# Editing a minibinder against universal stress protein UspA

The target, UspA from Ectothiorhodospiraceae: MAGIFVGVDGSDGARRALRWAREEGVIRGTRVHAVFVLDRRYLEPEWASLMAPPVEQLREEARRLLQQAVEQAGGAAAELSENVLVGEGHGIAKALLDAASDADLLVVGSRGRGGFHGLRLGSVSQQILHHARCPVVVVPAG

The starting binder, 66 residues long: MKIWGMAWRRNGEFWFVLASEEAVERYERYVREFGLDYERIYEDAVEEEELEEDFRKLLRIVEELN

The predicted pose of the binder on its target:
């Protein structure tokens, strides 16, 4: 899917990344896909059997956080889609890179500040070696 | 295997571009072809084993320029 993909985790860094991506989307004349990834590792069967809420409940909360981040980011009115994905236990970065396989850019913040799953720069860098088909833009948290 | 890292600037805002060599070339081509006034202020290539330390260095450089 062509366009700019931006990873969102509800942090201030994600908000800056969203704003950057939206402005870039206007410049490129392309769609922005805001993506929140639920990391399947936190949904392991052992964890799920003890205290896990239903996956759909986690998806609904992720949607709410994503919508809130988009509102707080502001910026240009480029076409924007909002998506929640469930990672397959290979990490958030891999899920983002796979979803963005045909993207023009993948945009991320430099790290999360304690949302569901922070994107750490180290894991993003390592996944680039295996999956990068587009440039990855990292927007500093500040 | 090497990862390329670049730091770019526009209107006082900074961002990084991380990519394989091929993907970095695509980003540079995009900036040229659209005539964008983005300024590249840093570029380096690092081995996989050094990625985390090198990225922290890049972050510090961008923060100091900001």
């Amino acid at each position: 899917m062509a366009g700019i993909f931006v990873g969102v985790d509800g942090s201030d860094g994600a908000r800056r990344a969203l704003r950057w991506a939206r402005e870039e989307g206007v410049i490129r004349g392309t769609r922005v896909h805001a993506v929140f990834v639920l990391d399947r590792r936190y949904l392991e069967p052992e964890w799920a059997s003890l205290m896990a809420p239903p996956v759909e409940q986690l998806r609904e909360e992720a949607r709410r956080l994503l919508q809130q981040a988009v509102e707080q980011a502001g910026g240009a009115a480029a076409e924007l889609s909002e998506n929640v994905l469930v990672g397959e236990g290979h990490g958030i970065a891999k899920a983002l890179l796979d979803a963005a396989s045909d993207a023009d850019l993948l945009v991320v913040g430099s790290r999360g500040r304690g949302g569901f799953h922070g994107l750490r720069l180290g894991s993003v860098s390592q996944q680039i070696l295996h999956h990068a088909r587009c440039p990855v833009v990292v927007v500093p948290a500040g | 295997m090497k990862i390329w890292g670049m730091a770019w600037r526009r209107n006082g805002e900074f961002w990084f571009v991380l990519a394989s060599e091929e993907a970095v070339e695509r980003y540079e081509r995009y900036v040229r072809e659209f005539g964008l006034d983005y300024e590249r202020i840093y570029e380096d290539a690092v081995e996989e084993e050094e990625l985390e330390e090198d990225f922290r260095k890049l972050l510090r450089i961008v923060e100091e320029l900001n």

The binder's second strand pairs with a target strand through backbone hydrogen bonds to V136 and V138. On one side, its first helix meets target E24, R28, L105 and P135. On the other, its second helix lies against target L121 and L129.

Every structure and binding outcome here is computed, not measured. Each step edits the working design, the best so far.

## Step 1: A23->M

Does A23->M help, hurt or make no difference?

Prediction: It is neutral. In the first helix, binder A23 rests against target C134 and P135. Methionine also reaches target R133, but binder Y30 loses its hydrogen bond to target E24. The starting binder remains the working design.

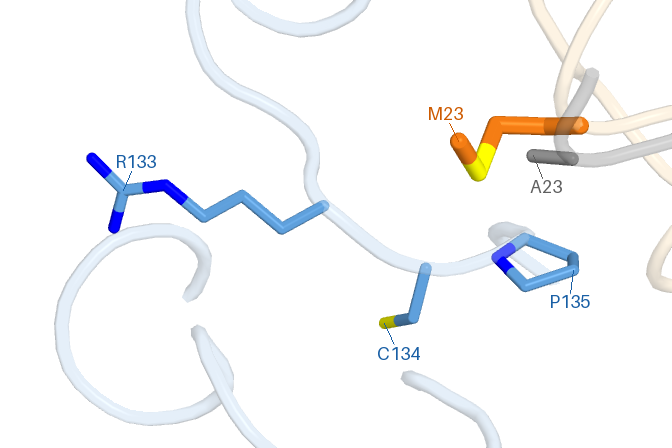
A23->M, with the old side chain gray, the new one orange, and target R133, C134 and P135 blue. Only one of the repeated predictions is pictured each time, with dashes for its possible hydrogen bonds; some don't hold up in repeat predictions, and the text doesn't count them.

## Step 2: F14->Q and R26->K

Can I order F14->Q with R26->K without worrying about losing binding?

Prediction: Yes, binding should hold steady. Either side chain at strand position 14 only grazes target P140. In the first helix, lysine gives up arginine's hydrogen bond to the target R133 backbone, apparently at little cost. Neither edit is kept.

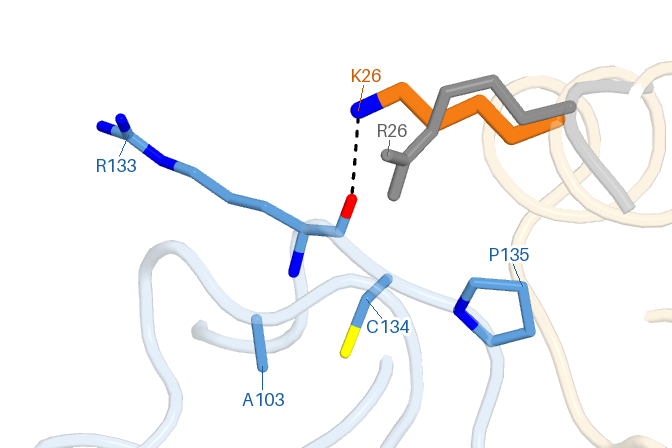
R26->K beside target A103, R133, C134 and P135.

## Step 3: L18->F

What happens to binding when the binder carries L18->F?

Prediction: It probably improves greatly. This second-strand residue keeps its backbone bond to target V136, while its side chain trades target I128 for L129 and V138. Binder F55 gains contact with target S110 and R120, and binder L59 with target L119, though binder L51 leaves target S125. The larger ring plausibly fills a hydrophobic space and helps seat the second helix. F18 joins the working design.

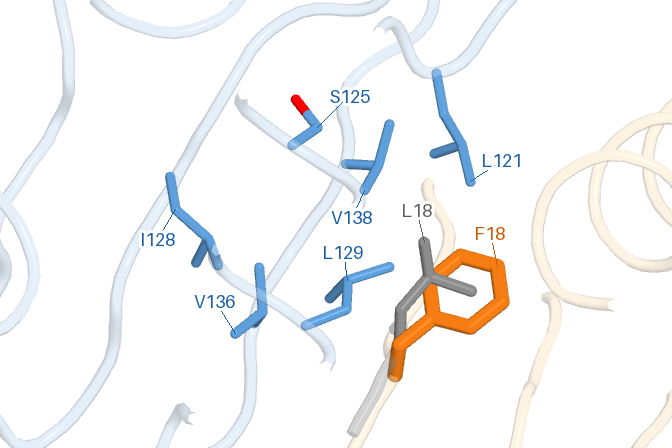
L18->F among target I128, L129, V136 and V138.

## Step 4: E52->R

Does the E52->R variant represent an improvement in binding?

Prediction: No, a regression. From the second helix, binder E52 lies against target R120 and L121 and hydrogen-bonds to Q126 and the L121 backbone. Arginine retains only the L121 packing, and binder F55 loses target S110 and R120. The likely cause is replacing a hydrogen-bond acceptor with a positive charge near target R120. E52 stays.

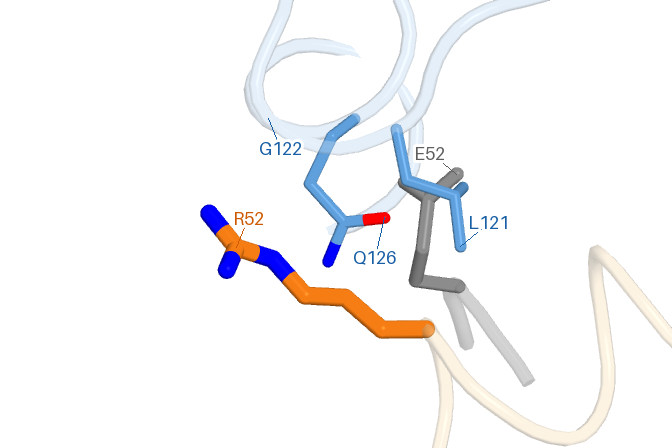
E52->R near target L121, G122 and Q126, with the old binder laid onto the new pose.

## Step 5: E48->D

How does E48->D rate: helpful, harmful or neutral?

Prediction: Harmful. This loop residue still touches target H130 and adds a backbone hydrogen bond to it. However, binder A23, R26 and Y27 lose contacts with target C134, R133 and P135, respectively. The shorter side chain may shift the binder at the first helix's expense. E48 stays.

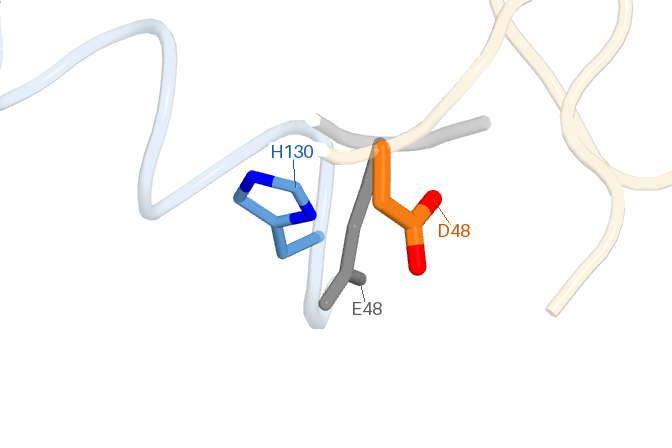
E48->D beside target H130.

## Step 6: E63->T

Can I order E63->T and expect to keep binding?

Prediction: No, binding likely drops. Near the end of the second helix, binder E63 touches target H117 and hydrogen-bonds to it. Threonine keeps the contact without the bond, perhaps because it is too short. The edit is dropped.

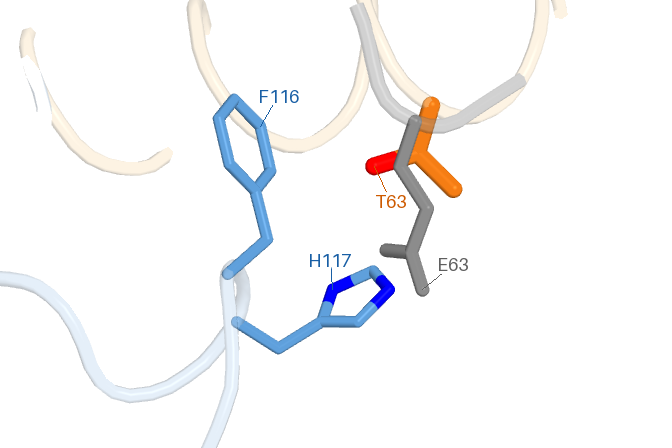
E63->T beside target F116 and H117.

## Step 7: L51->Y

What happens to binding with L51->Y?

Prediction: It probably deteriorates sharply. Both side chains meet target L129 from the second helix, but binder F55 loses target S110. The bulky ring may fit poorly among its current neighbours, although these contacts hardly explain so large a loss. L51 stays.

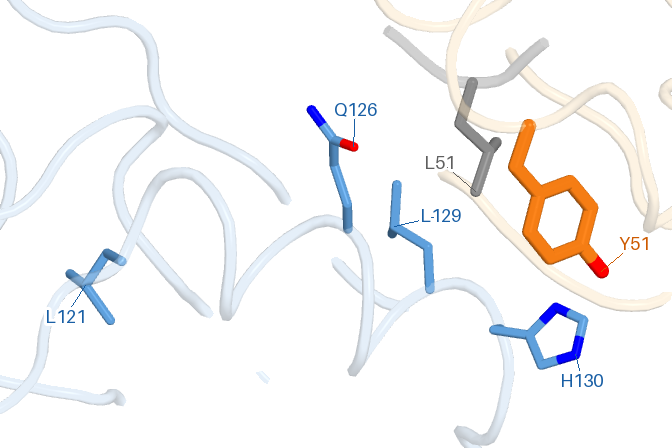
L51->Y among target L121, Q126, L129 and H130.

## Step 8: F18->L and F55->L

Is the variant with F18->L and F55->L an improvement?

Prediction: No, a regression. Binder L18 keeps the backbone bond but loses the ring's contacts with target L129 and V138. In the second helix, binder F55 touches target S110, L119, R120, L121 and V138, whereas leucine reaches only L121. Step 3 suggests that losing F18 is costly, while the separate effect of F55->L is uncertain. Both rings stay.

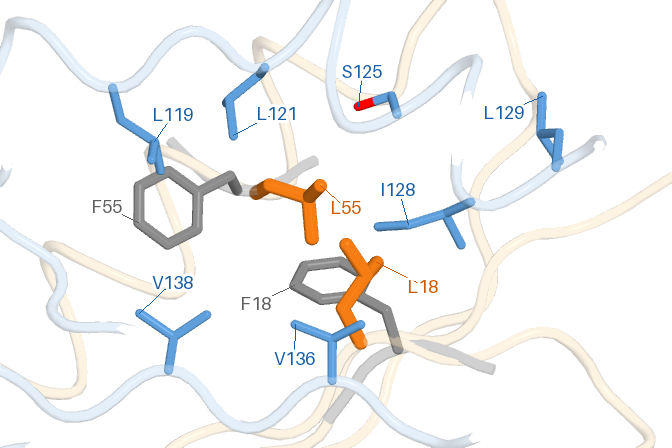
F18->L and F55->L among target L119, L121, L129 and V138.

## Step 9: Y27->L and E52->R

Do Y27->L and E52->R together help, hurt or change nothing?

Prediction: They hurt badly. Binder Y27 normally rests on target L105 and P135 from the first helix, but this variant cannot be placed reliably, so its contacts are unknown. E52->R is already unfavorable alone, and shrinking Y27 may weaken the opposite flank too. Neither edit is kept.

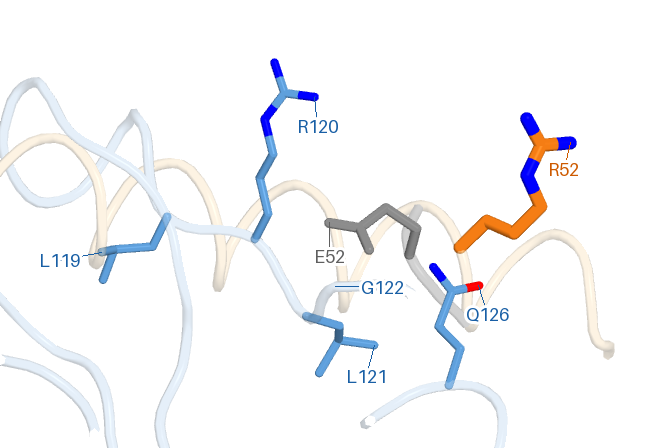
E52->R near target R120, L121 and Q126, with the variant laid onto the earlier design's pose.

## Step 10: A23->W and L59->Y

Can I order A23->W with L59->Y without risking binding?

Prediction: No, binding likely falls steeply. Binder W23 adds packing and a hydrogen bond to the backbone of target R133, while binder R26 loses its own bond there. In the second helix, Y59 keeps target L119 but exchanges F116 for P140. Either ring could be too bulky, and the contacts do not settle which. Both edits are dropped.

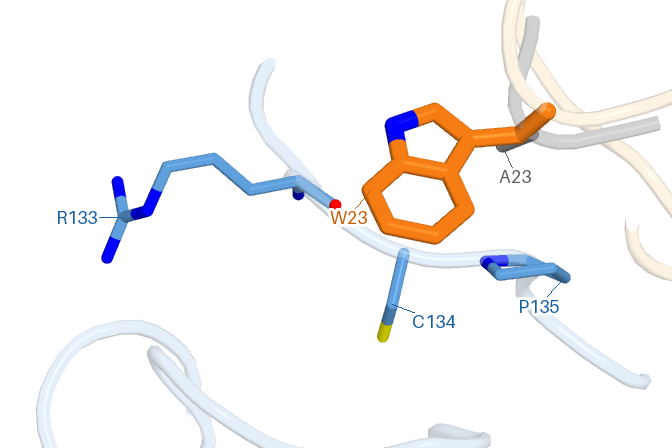
A23->W beside target R133, C134 and P135.

## Step 11: V17->M

What happens to binding when the binder carries V17->M?

Prediction: It probably deteriorates. Either side chain on the second strand only brushes the target around V136 and V137. With methionine, binder Y30 gains target I27, but binder A23 loses target C134 and binder R26 its bond to target R133. The longer side chain may nudge the first helix aside. V17 stays.

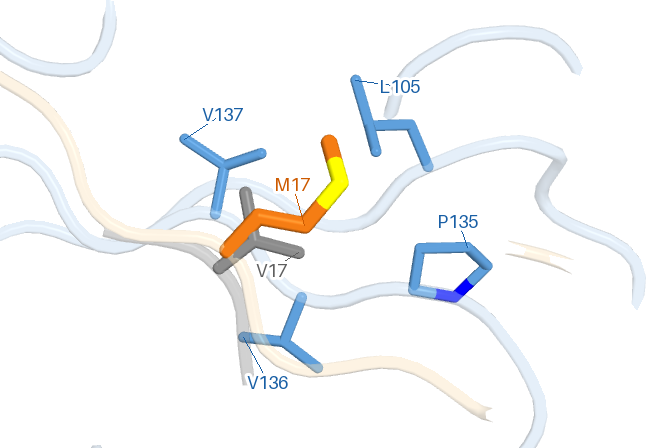
V17->M near target L105, P135, V136 and V137.

## Step 12: Y38->R

Does Y38->R represent an improvement?

Prediction: No, binding is neither better nor worse. In a binder loop, Y38 leans on target E24 and hydrogen-bonds to it. Arginine forms a salt bridge instead, seemingly an even trade between two partners for a carboxylate. Y38 stays.

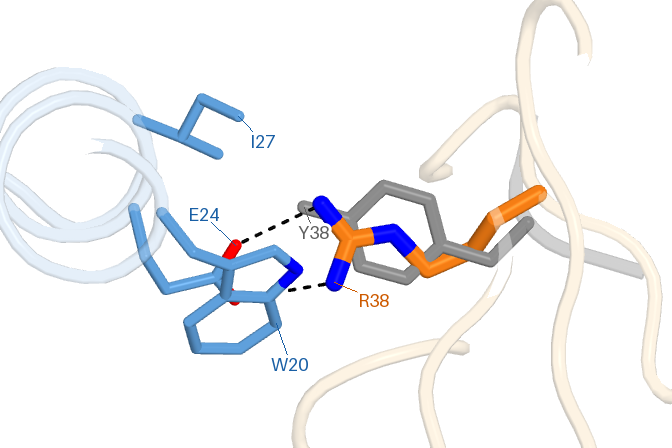
Y38->R beside target W20, E24 and I27.

## Step 13: D54->L and F55->Y

How do D54->L and F55->Y rate together: helpful, harmful or neutral?

Prediction: Helpful. Binder Y55 loses target V138 but still lies along L119, R120 and L121, and it adds hydrogen bonds to S110 and the G118 backbone. Binder I3 also gains target H130. Position 54, on the same helix as Y55, has no lasting target contact before or after. The new hydroxyl is thus the likelier explanation, though neither edit is tested alone. Both join the working design.

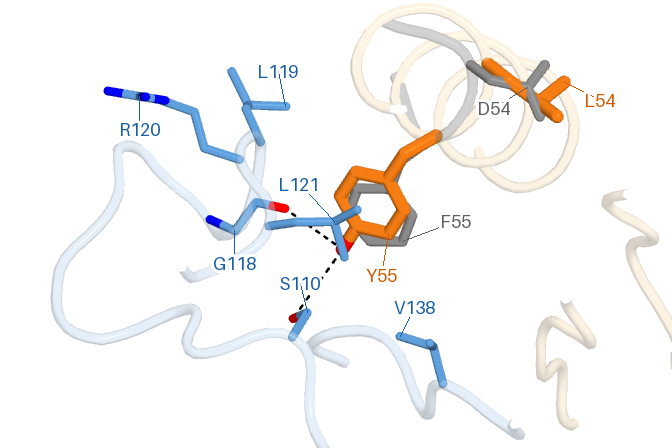
D54->L and F55->Y with target S110, G118, L119, R120 and L121.

## Step 14: V17->N and F18->V

Can I order V17->N with F18->V and expect binding to hold?

Prediction: No, binding likely drops sharply. Binder N17 settles against target V137, while binder V18 keeps its backbone bond but loses target L129 and V138. Binder E52 also loses its bond to target L121. An underfilled space at position 18 would agree with steps 3 and 8, but asparagine, a poor strand former, may contribute. Neither edit is kept.

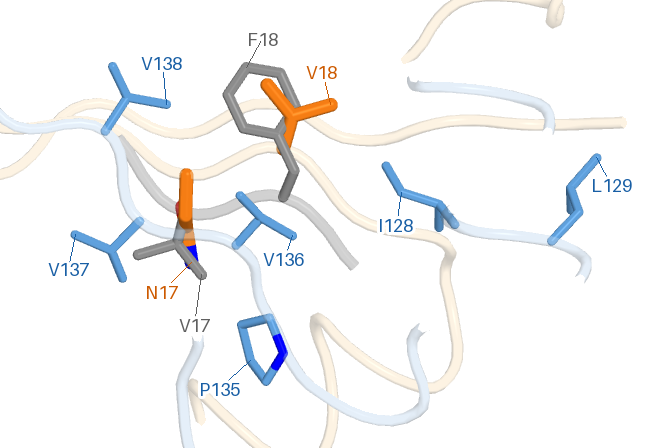
V17->N and F18->V near target L129, V136, V137 and V138.

## Step 15: R40->L

What happens to binding with R40->L?

Prediction: It probably stays level. Position 40 lies on the binder's third strand, where neither side chain holds a target contact, so the lost charge presumably matters little. R40 stays.

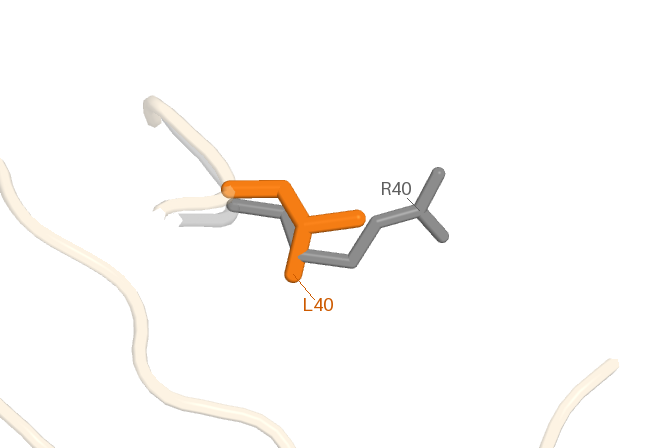
R40->L, with no target residue close enough to draw.

## Step 16: E48->H and L51->Y

Does combining E48->H with L51->Y improve binding?

Prediction: No, it stays about the same. Binder H48 touches target H130 but lacks the backbone bond that E48 now makes. Binder Y51 keeps target L129, adds L121 and Q126, and hydrogen-bonds to the G122 backbone, while binder E52 loses its bond to target L121. The contrast with step 7 suggests that tyrosine's fit depends on its neighbours, since positions 48, 54 and 55 all differ. Neither edit is kept.

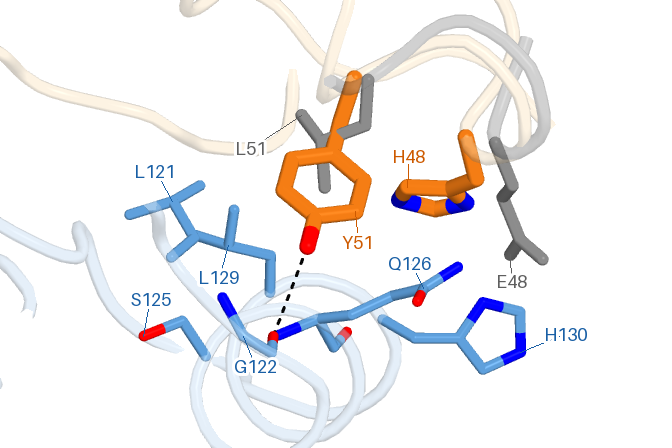
E48->H and L51->Y among target L121, G122, Q126, L129 and H130.

## The final design

The best design comes from step 13. It carries L18->F, D54->L and F55->Y and is predicted to bind far better than the start, with a confidently modelled interface.

Its sequence: MKIWGMAWRRNGEFWFVFASEEAVERYERYVREFGLDYERIYEDAVEEEELEELYRKLLRIVEELN

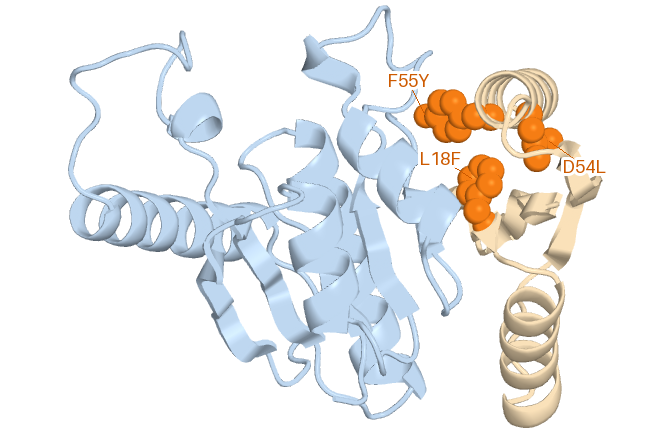
The final complex, with the target pale blue, the binder pale orange and the side chains changed from the start as orange spheres.

## What UspA wants from a binder

The predictions favor a strand paired with target V136 and V138, carrying phenylalanine at binder position 18 to cover target L129 and V138. In the second helix, they favor an aromatic ring at 55 along target L119 to L121, probably tyrosine for its added hydrogen bonds. They also favor glutamate at binder 52, facing target Q126 and the L121 backbone, and at binder 63, facing target H117.

On the other flank, the models accept alanine or methionine at binder 23, and tyrosine or arginine at binder 38 opposite target E24. Binder Y27 seems worth keeping, though it is only changed in a pair.

The predictions disfavor smaller side chains at binder 18, arginine at 52, aspartate at 48, threonine at 63 and methionine at 17, as well as large rings at 23 and 59 together. Leucine is the safer predicted choice at 51, where tyrosine is tolerated in one setting and very costly in another.